Scientist: The target is an HTH TetR-type domain-containing protein from Actinomycetes.

Target sequence: MVKKTTGGRLTRHDWVHAGFAAVIDSGIEALAVEPLAARMGTTKGSFYWHFADRAELVTAVLDVWEQLATGAVVDELGQVADPRERLRMLLGVVFRDADEDRFEHAVHSAATHPQVVPALARVTASRVGFLTDLFLELGLPRARAHDRARIAYAAYLGHLQLRRLDPVGEPSPDAVRRYADELLAVLATP

Starting minibinder: GHPPLTDELFFAYIQVTFFGSERIVRRVIRELKRTGMTETEAGQFVYRIAEEKLREHEERRRRQ

Colleague: All structures and binding effects here are computed, not measured.

Scientist: What does Pro3Ile do to the binder?

Colleague: Predicted binding is essentially unchanged. Neither side chain at this loop position keeps a steady hold on the target. Binder Tyr13 picks up a contact with target Val2, but the starting design remains the incumbent.

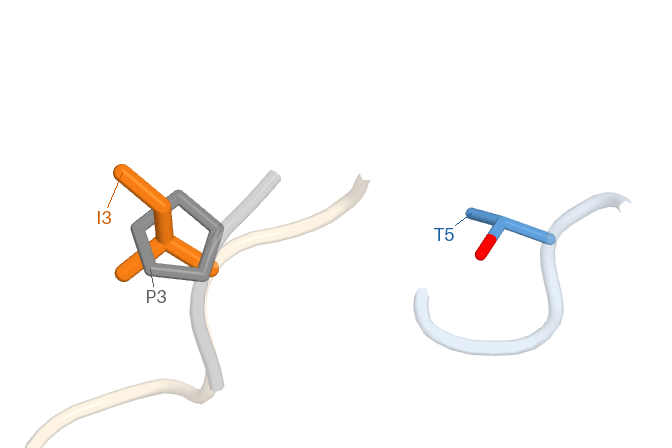
Pro3Ile near target Thr5, with the old side chain gray, the new one orange and target residues blue, as in all close-ups. Dashes in these pictures mark polar contacts in a single prediction; the discussion ignores those that don't recur across predictions.

Scientist: And Pro3Ala, Phe18Ile and Arg27Glu together?

Colleague: They are predicted to weaken binding greatly. No reliable pose emerges, so only the old contacts offer clues. Phe18, in the binder's first helix, lies against target His17, Phe20, Ala21 and Ile24, a patch isoleucine may cover poorly. Arg27, in the second helix, forms a salt bridge with target Glu76, which glutamate might repel.

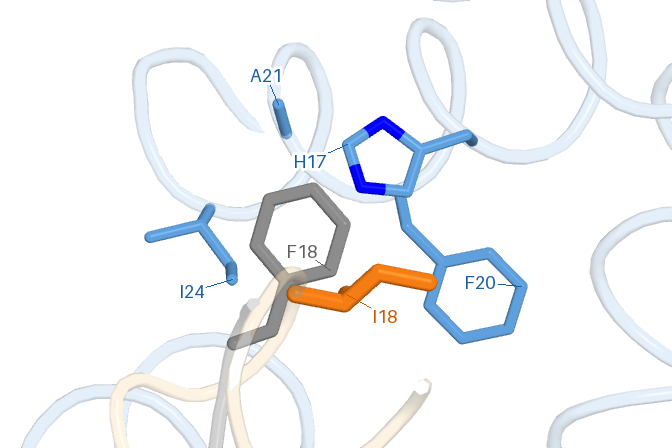
Phe18Ile beside target His17, Phe20, Ala21 and Ile24.

Scientist: What about Pro4Arg, Ile14Val and Gln15Ser?

Colleague: Predicted binding is much weaker, with no dependable placement of the binder. In the incumbent, loop residue Pro4 touches target Thr11. Along the first helix, Ile14 meets target His17, Phe20 and Val64, and Gln15 meets target Leu68. Shortening both helix side chains could leave gaps, though their effects cannot be separated.

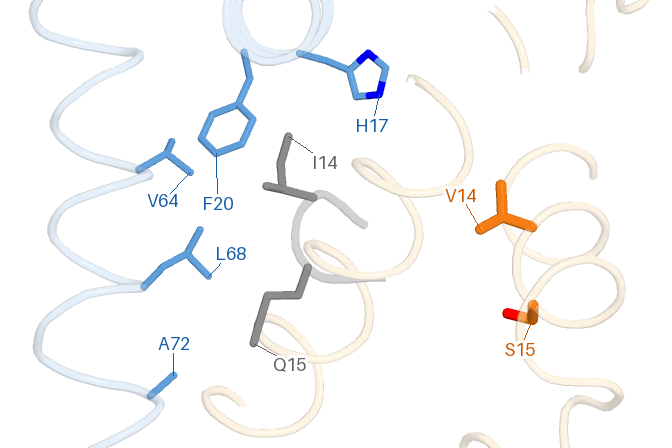
Ile14Val and Gln15Ser, overlaid on the earlier pose, near target His17, Phe20, Val64 and Leu68.

Scientist: Suppose the replacements are Pro3Ala, Ile14Leu and Gln15Leu.

Colleague: That set is predicted to weaken binding sharply, and the pose is again uncertain. Leucine matches isoleucine in size but branches differently, so it might fit poorly between target Phe20 and Val64. Any of the replacements could be responsible, however.

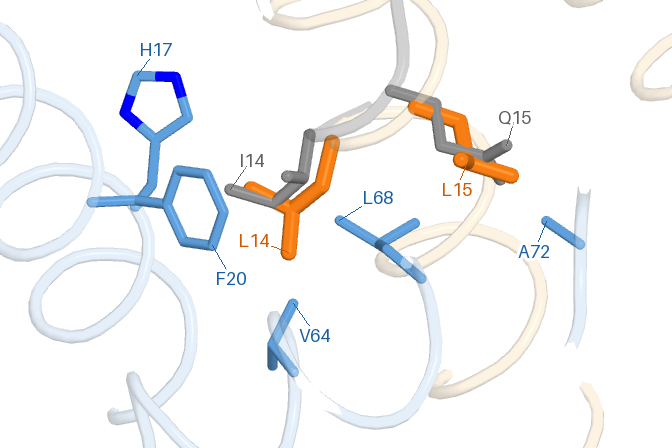
Ile14Leu and Gln15Leu near target His17, Phe20, Val64 and Leu68.

Scientist: How do Gly1Met, Phe10Tyr and Phe18Glu fare?

Colleague: Predicted binding is far weaker, and no trustworthy complex forms in the model. Binder Gly1 has no lasting contact to lose. Phe10, in the first helix, rests on target His13, Val16 and His17, where tyrosine's hydroxyl would need room. Glutamate at binder position 18 would put a charge on a largely nonpolar patch, a plausible cost.

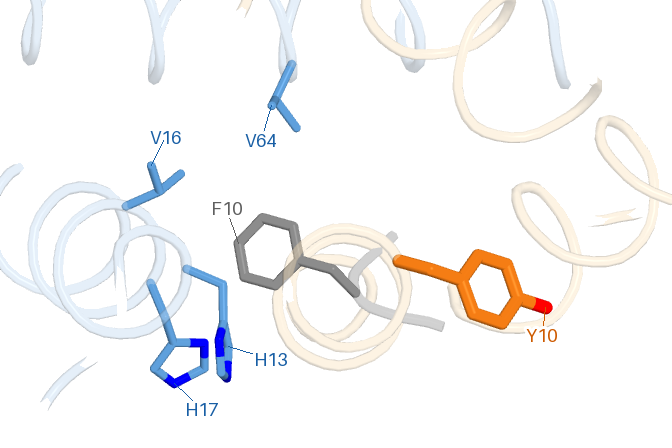
Phe10Tyr beside target His13, Val16, His17 and Val64.

Scientist: What happens with Thr17Asp alone?

Colleague: It is predicted to strengthen binding. Threonine at this first-helix position only grazes target His17, whereas aspartate hydrogen-bonds to it, and binder Tyr13 gains a hydrogen bond to the same histidine. A carboxylate is a good partner for a histidine NH, which probably explains the gain. This design becomes the incumbent.

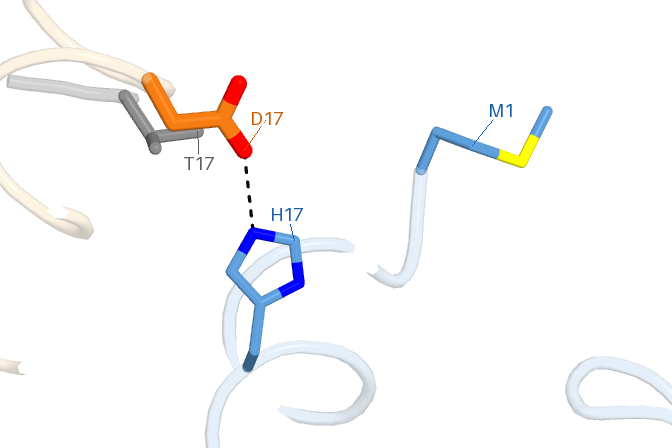
Thr17Asp with target His17 and Met1.

Scientist: On that background, what about Gln15Leu, Phe45Trp and Glu56Arg?

Colleague: Binding is predicted to be much weaker, and the pose is unresolved. Binder Gln15 touches target Leu68, while Phe45 and Glu56, both in the third helix, have no persistent target contacts. The contacts do not explain this loss.

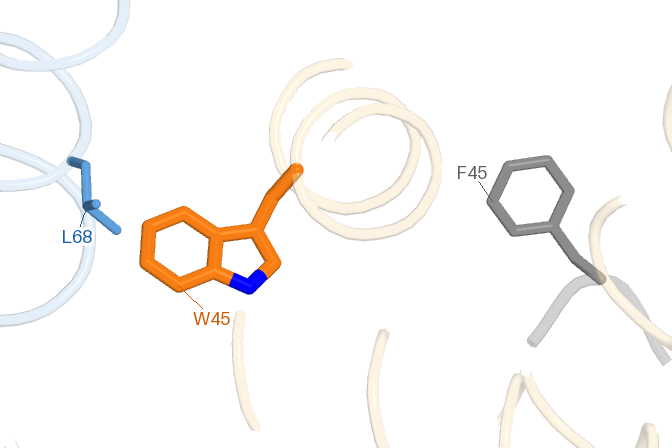
Phe45Trp, overlaid on the earlier pose, with target Leu68.

Scientist: And Ser21Ala, Arg27Glu and Glu56Asp?

Colleague: These are predicted to weaken binding severely, leaving no credible pose. Of the original side chains, only Arg27 steadily touches the target, at Ala72 and Glu76. Placing an acid beside target Glu76 is again a suspect, but it comes with other replacements both times.

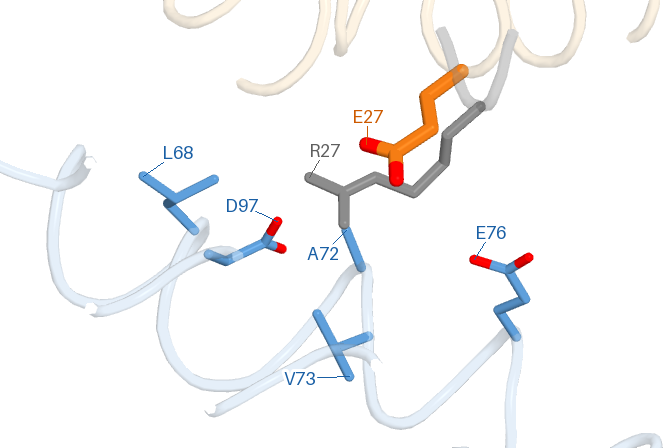
Arg27Glu, overlaid on the earlier pose, near target Ala72, Glu76 and Asp97.

Scientist: What comes of Gln15Leu, Thr38Ile and Glu56Arg?

Colleague: Predicted binding is much stronger, making this the incumbent. Leu15 keeps the contact with target Leu68, now pairing two nonpolar side chains. Nearby, binder Phe11 gains target Val64 and Ile14 gains target Leu68. Binder His2 adds a hydrogen bond to target Asp14, while Phe10 loses target His17. Loop residue Ile38 and Arg56 make no steady target contact.

Better hydrophobic packing is a reasonable inference, but Leu15 cannot take the credit alone, since it also appears in two designs with much weaker predicted binding.

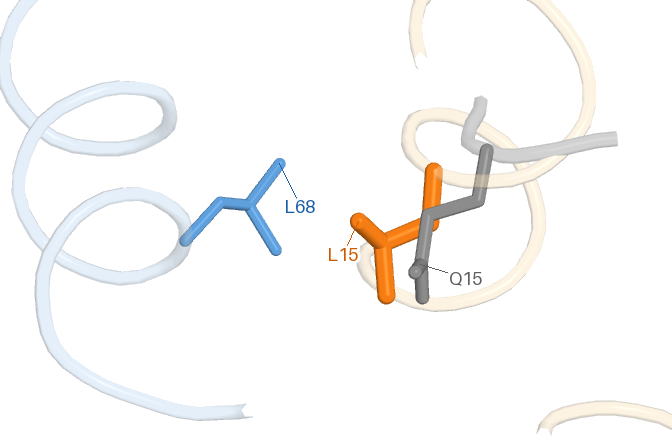
Gln15Leu beside target Leu68.

Scientist: What does Arg27Lys do?

Colleague: Predicted binding stays about level, so the incumbent stands. Lysine keeps the hydrogen bond to the backbone of target Ala72, but loses arginine's packing there and its salt bridge with target Glu76. That bridge seems dispensable, at least while the position stays positive.

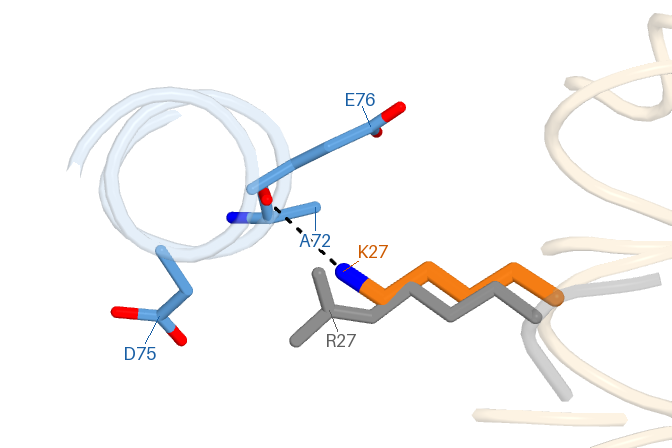
Arg27Lys near target Ala72, Asp75 and Glu76.

Scientist: How about Phe10Ser, Asp17Asn and Arg60Lys?

Colleague: They are predicted to weaken binding substantially. Asn17 still hydrogen-bonds to target His17, and Lys60, in the third helix, retains the salt bridge with target Glu170. Ser10, though, keeps target His13 and loses Val16. The binder shifts: its Tyr13 loses the hydrogen bond to target His17, Ile14 leaves target Leu68 and Arg23 leaves target Val93, while Phe19 gains target Glu100. Removing the ring at position 10 may unseat the helix, although losing aspartate's charge could also matter.

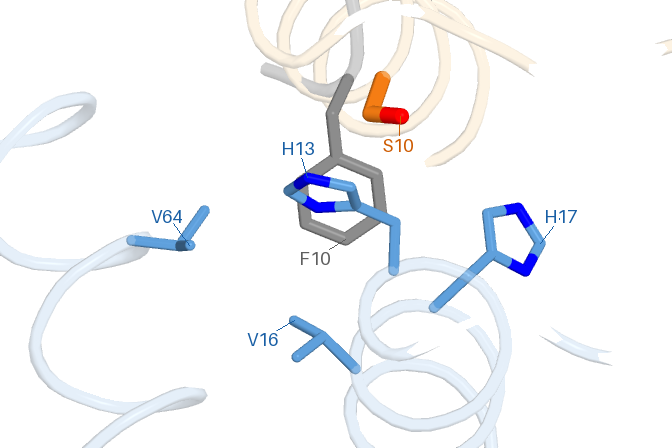
Phe10Ser beside target His13, Val16, His17 and Val64.

Scientist: Take Phe11Met, Ile14Met and Phe18His, all in the first helix.

Colleague: Predicted binding is far weaker. Met11 preserves the contacts with target Val64, Gln67 and Leu68, but Met14 loses target Leu68, and His18 holds only target Phe20. Binder Phe19 also leaves target Trp65 and Phe103, though Phe10 regains target His17. Flexible methionines and a smaller, more polar ring apparently cover this hydrophobic surface less well.

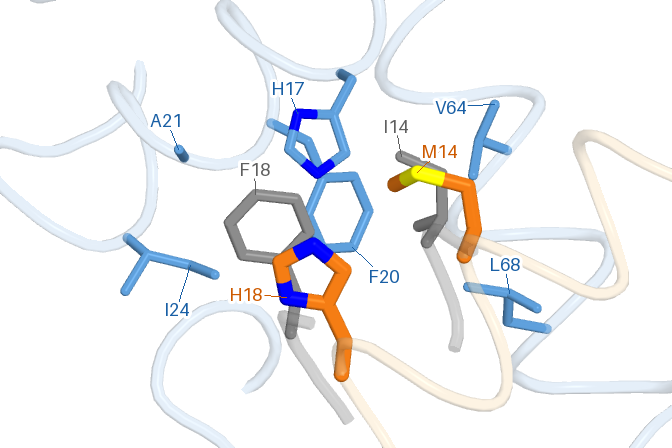
Phe18His and Ile14Met near target His17, Phe20, Ala21, Ile24, Val64 and Leu68.

Scientist: What about His2Asn, Phe18Trp and Ser21His?

Colleague: The combination is predicted to weaken binding greatly. Asn2 keeps the hydrogen bond to target Asp14. Trp18 retains phenylalanine's partners and adds a hydrogen bond to target His17. In the loop after the first helix, Ser21 only brushes target Asp97 and Glu100, whereas His21 presses against both and hydrogen-bonds to target Glu100 and Asp101. These richer contacts do not explain the outcome; crowding or the cost of burying polar groups might.

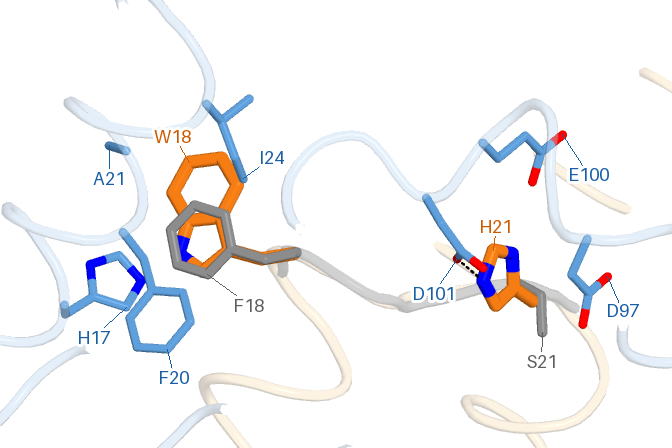
Phe18Trp and Ser21His near target His17, Phe20, Ile24, Asp97, Glu100 and Asp101.

Scientist: And Phe19Arg by itself?

Colleague: Predicted binding is weaker. Just past the first helix, Phe19 nestles against target Phe20, Trp65, Leu68 and Phe103. Arginine trades all of that for contact and a salt bridge with target Asp101, while binder Phe10 regains target His17. The aromatic packing appears to be worth more than the ion pair.

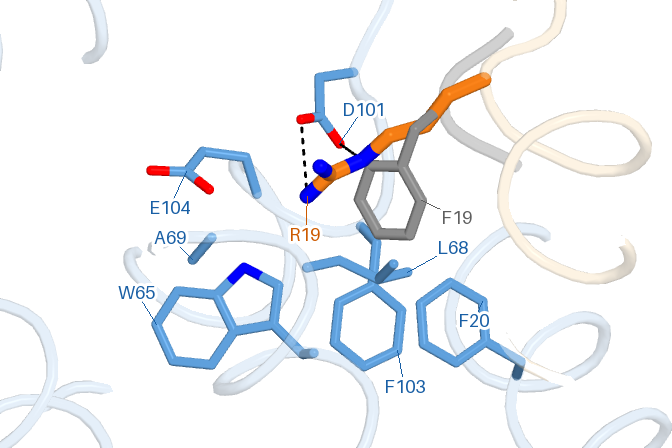
Phe19Arg among target Phe20, Trp65, Leu68, Asp101 and Phe103.

Scientist: What do Gly1Ser, Tyr13Leu and Phe45Trp do?

Colleague: Together they are predicted to strengthen binding, and this design becomes the incumbent. Ser1 just skims target Gly8. Leu13, in the first helix, still leans on target His17 but lacks tyrosine's hydrogen bond, which therefore seems unnecessary here. Trp45 has no steady target contact, so the contacts leave the gain unexplained. Trp45, Leu15 and Arg56 gave much weaker predicted binding earlier, which suggests that their effect depends on the surrounding sequence.

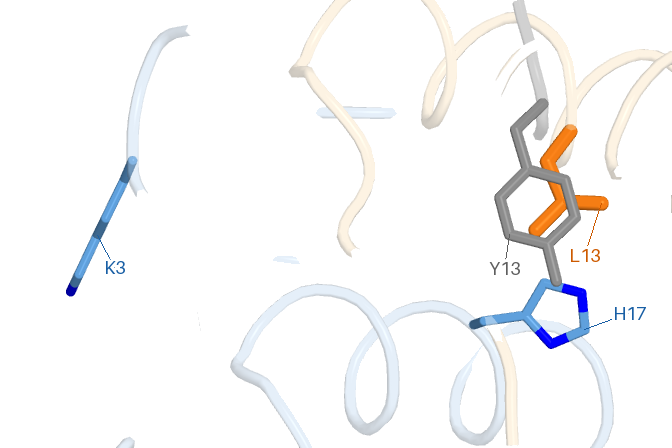
Tyr13Leu near target Lys3 and His17.

Scientist: Which design comes out best overall?

Colleague: This last one, with far stronger predicted binding than the start and a confidently modelled interface. It carries Gly1Ser, Tyr13Leu, Gln15Leu, Thr17Asp, Thr38Ile, Phe45Trp and Glu56Arg.

Final sequence: SHPPLTDELFFALILVDFFGSERIVRRVIRELKRTGMIETEAGQWVYRIAEEKLRRHEERRRRQ

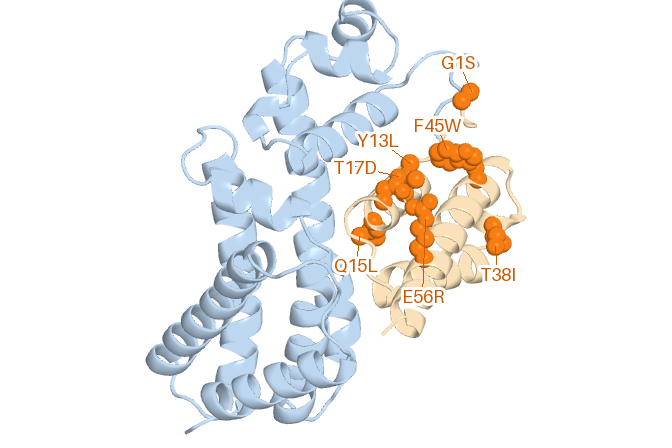
The final complex, with the target pale blue, the binder pale orange and side chains that differ from the start as orange spheres.

Scientist: So what does this target want from a binder?

Colleague: The predictions favor a hydrophobic helix face, made of binder Phe10, Phe11, Ile14, Leu15 and Phe18, covering target Val16, Phe20, Ile24, Val64 and Leu68. Binder Phe19 extends it to target Trp65 and Phe103. The clearest single-replacement evidence supports that ring at position 19, and an aspartate at position 17 to pair with target His17.

Around this core, the favored design has polar partners: binder His2 for target Asp14, Asp7 for target His13, Ser21 for target Asp97, Arg23 for target Glu76, and Arg60 for target Glu100 and Glu170. Binder position 27 accepts arginine or lysine.

The predictions disfavor trading aromatic packing for a salt bridge at position 19. More tentatively, because those replacements come in groups, they argue against shrinking Phe10, reshaping Ile14, replacing Phe18 or putting an acid at position 27.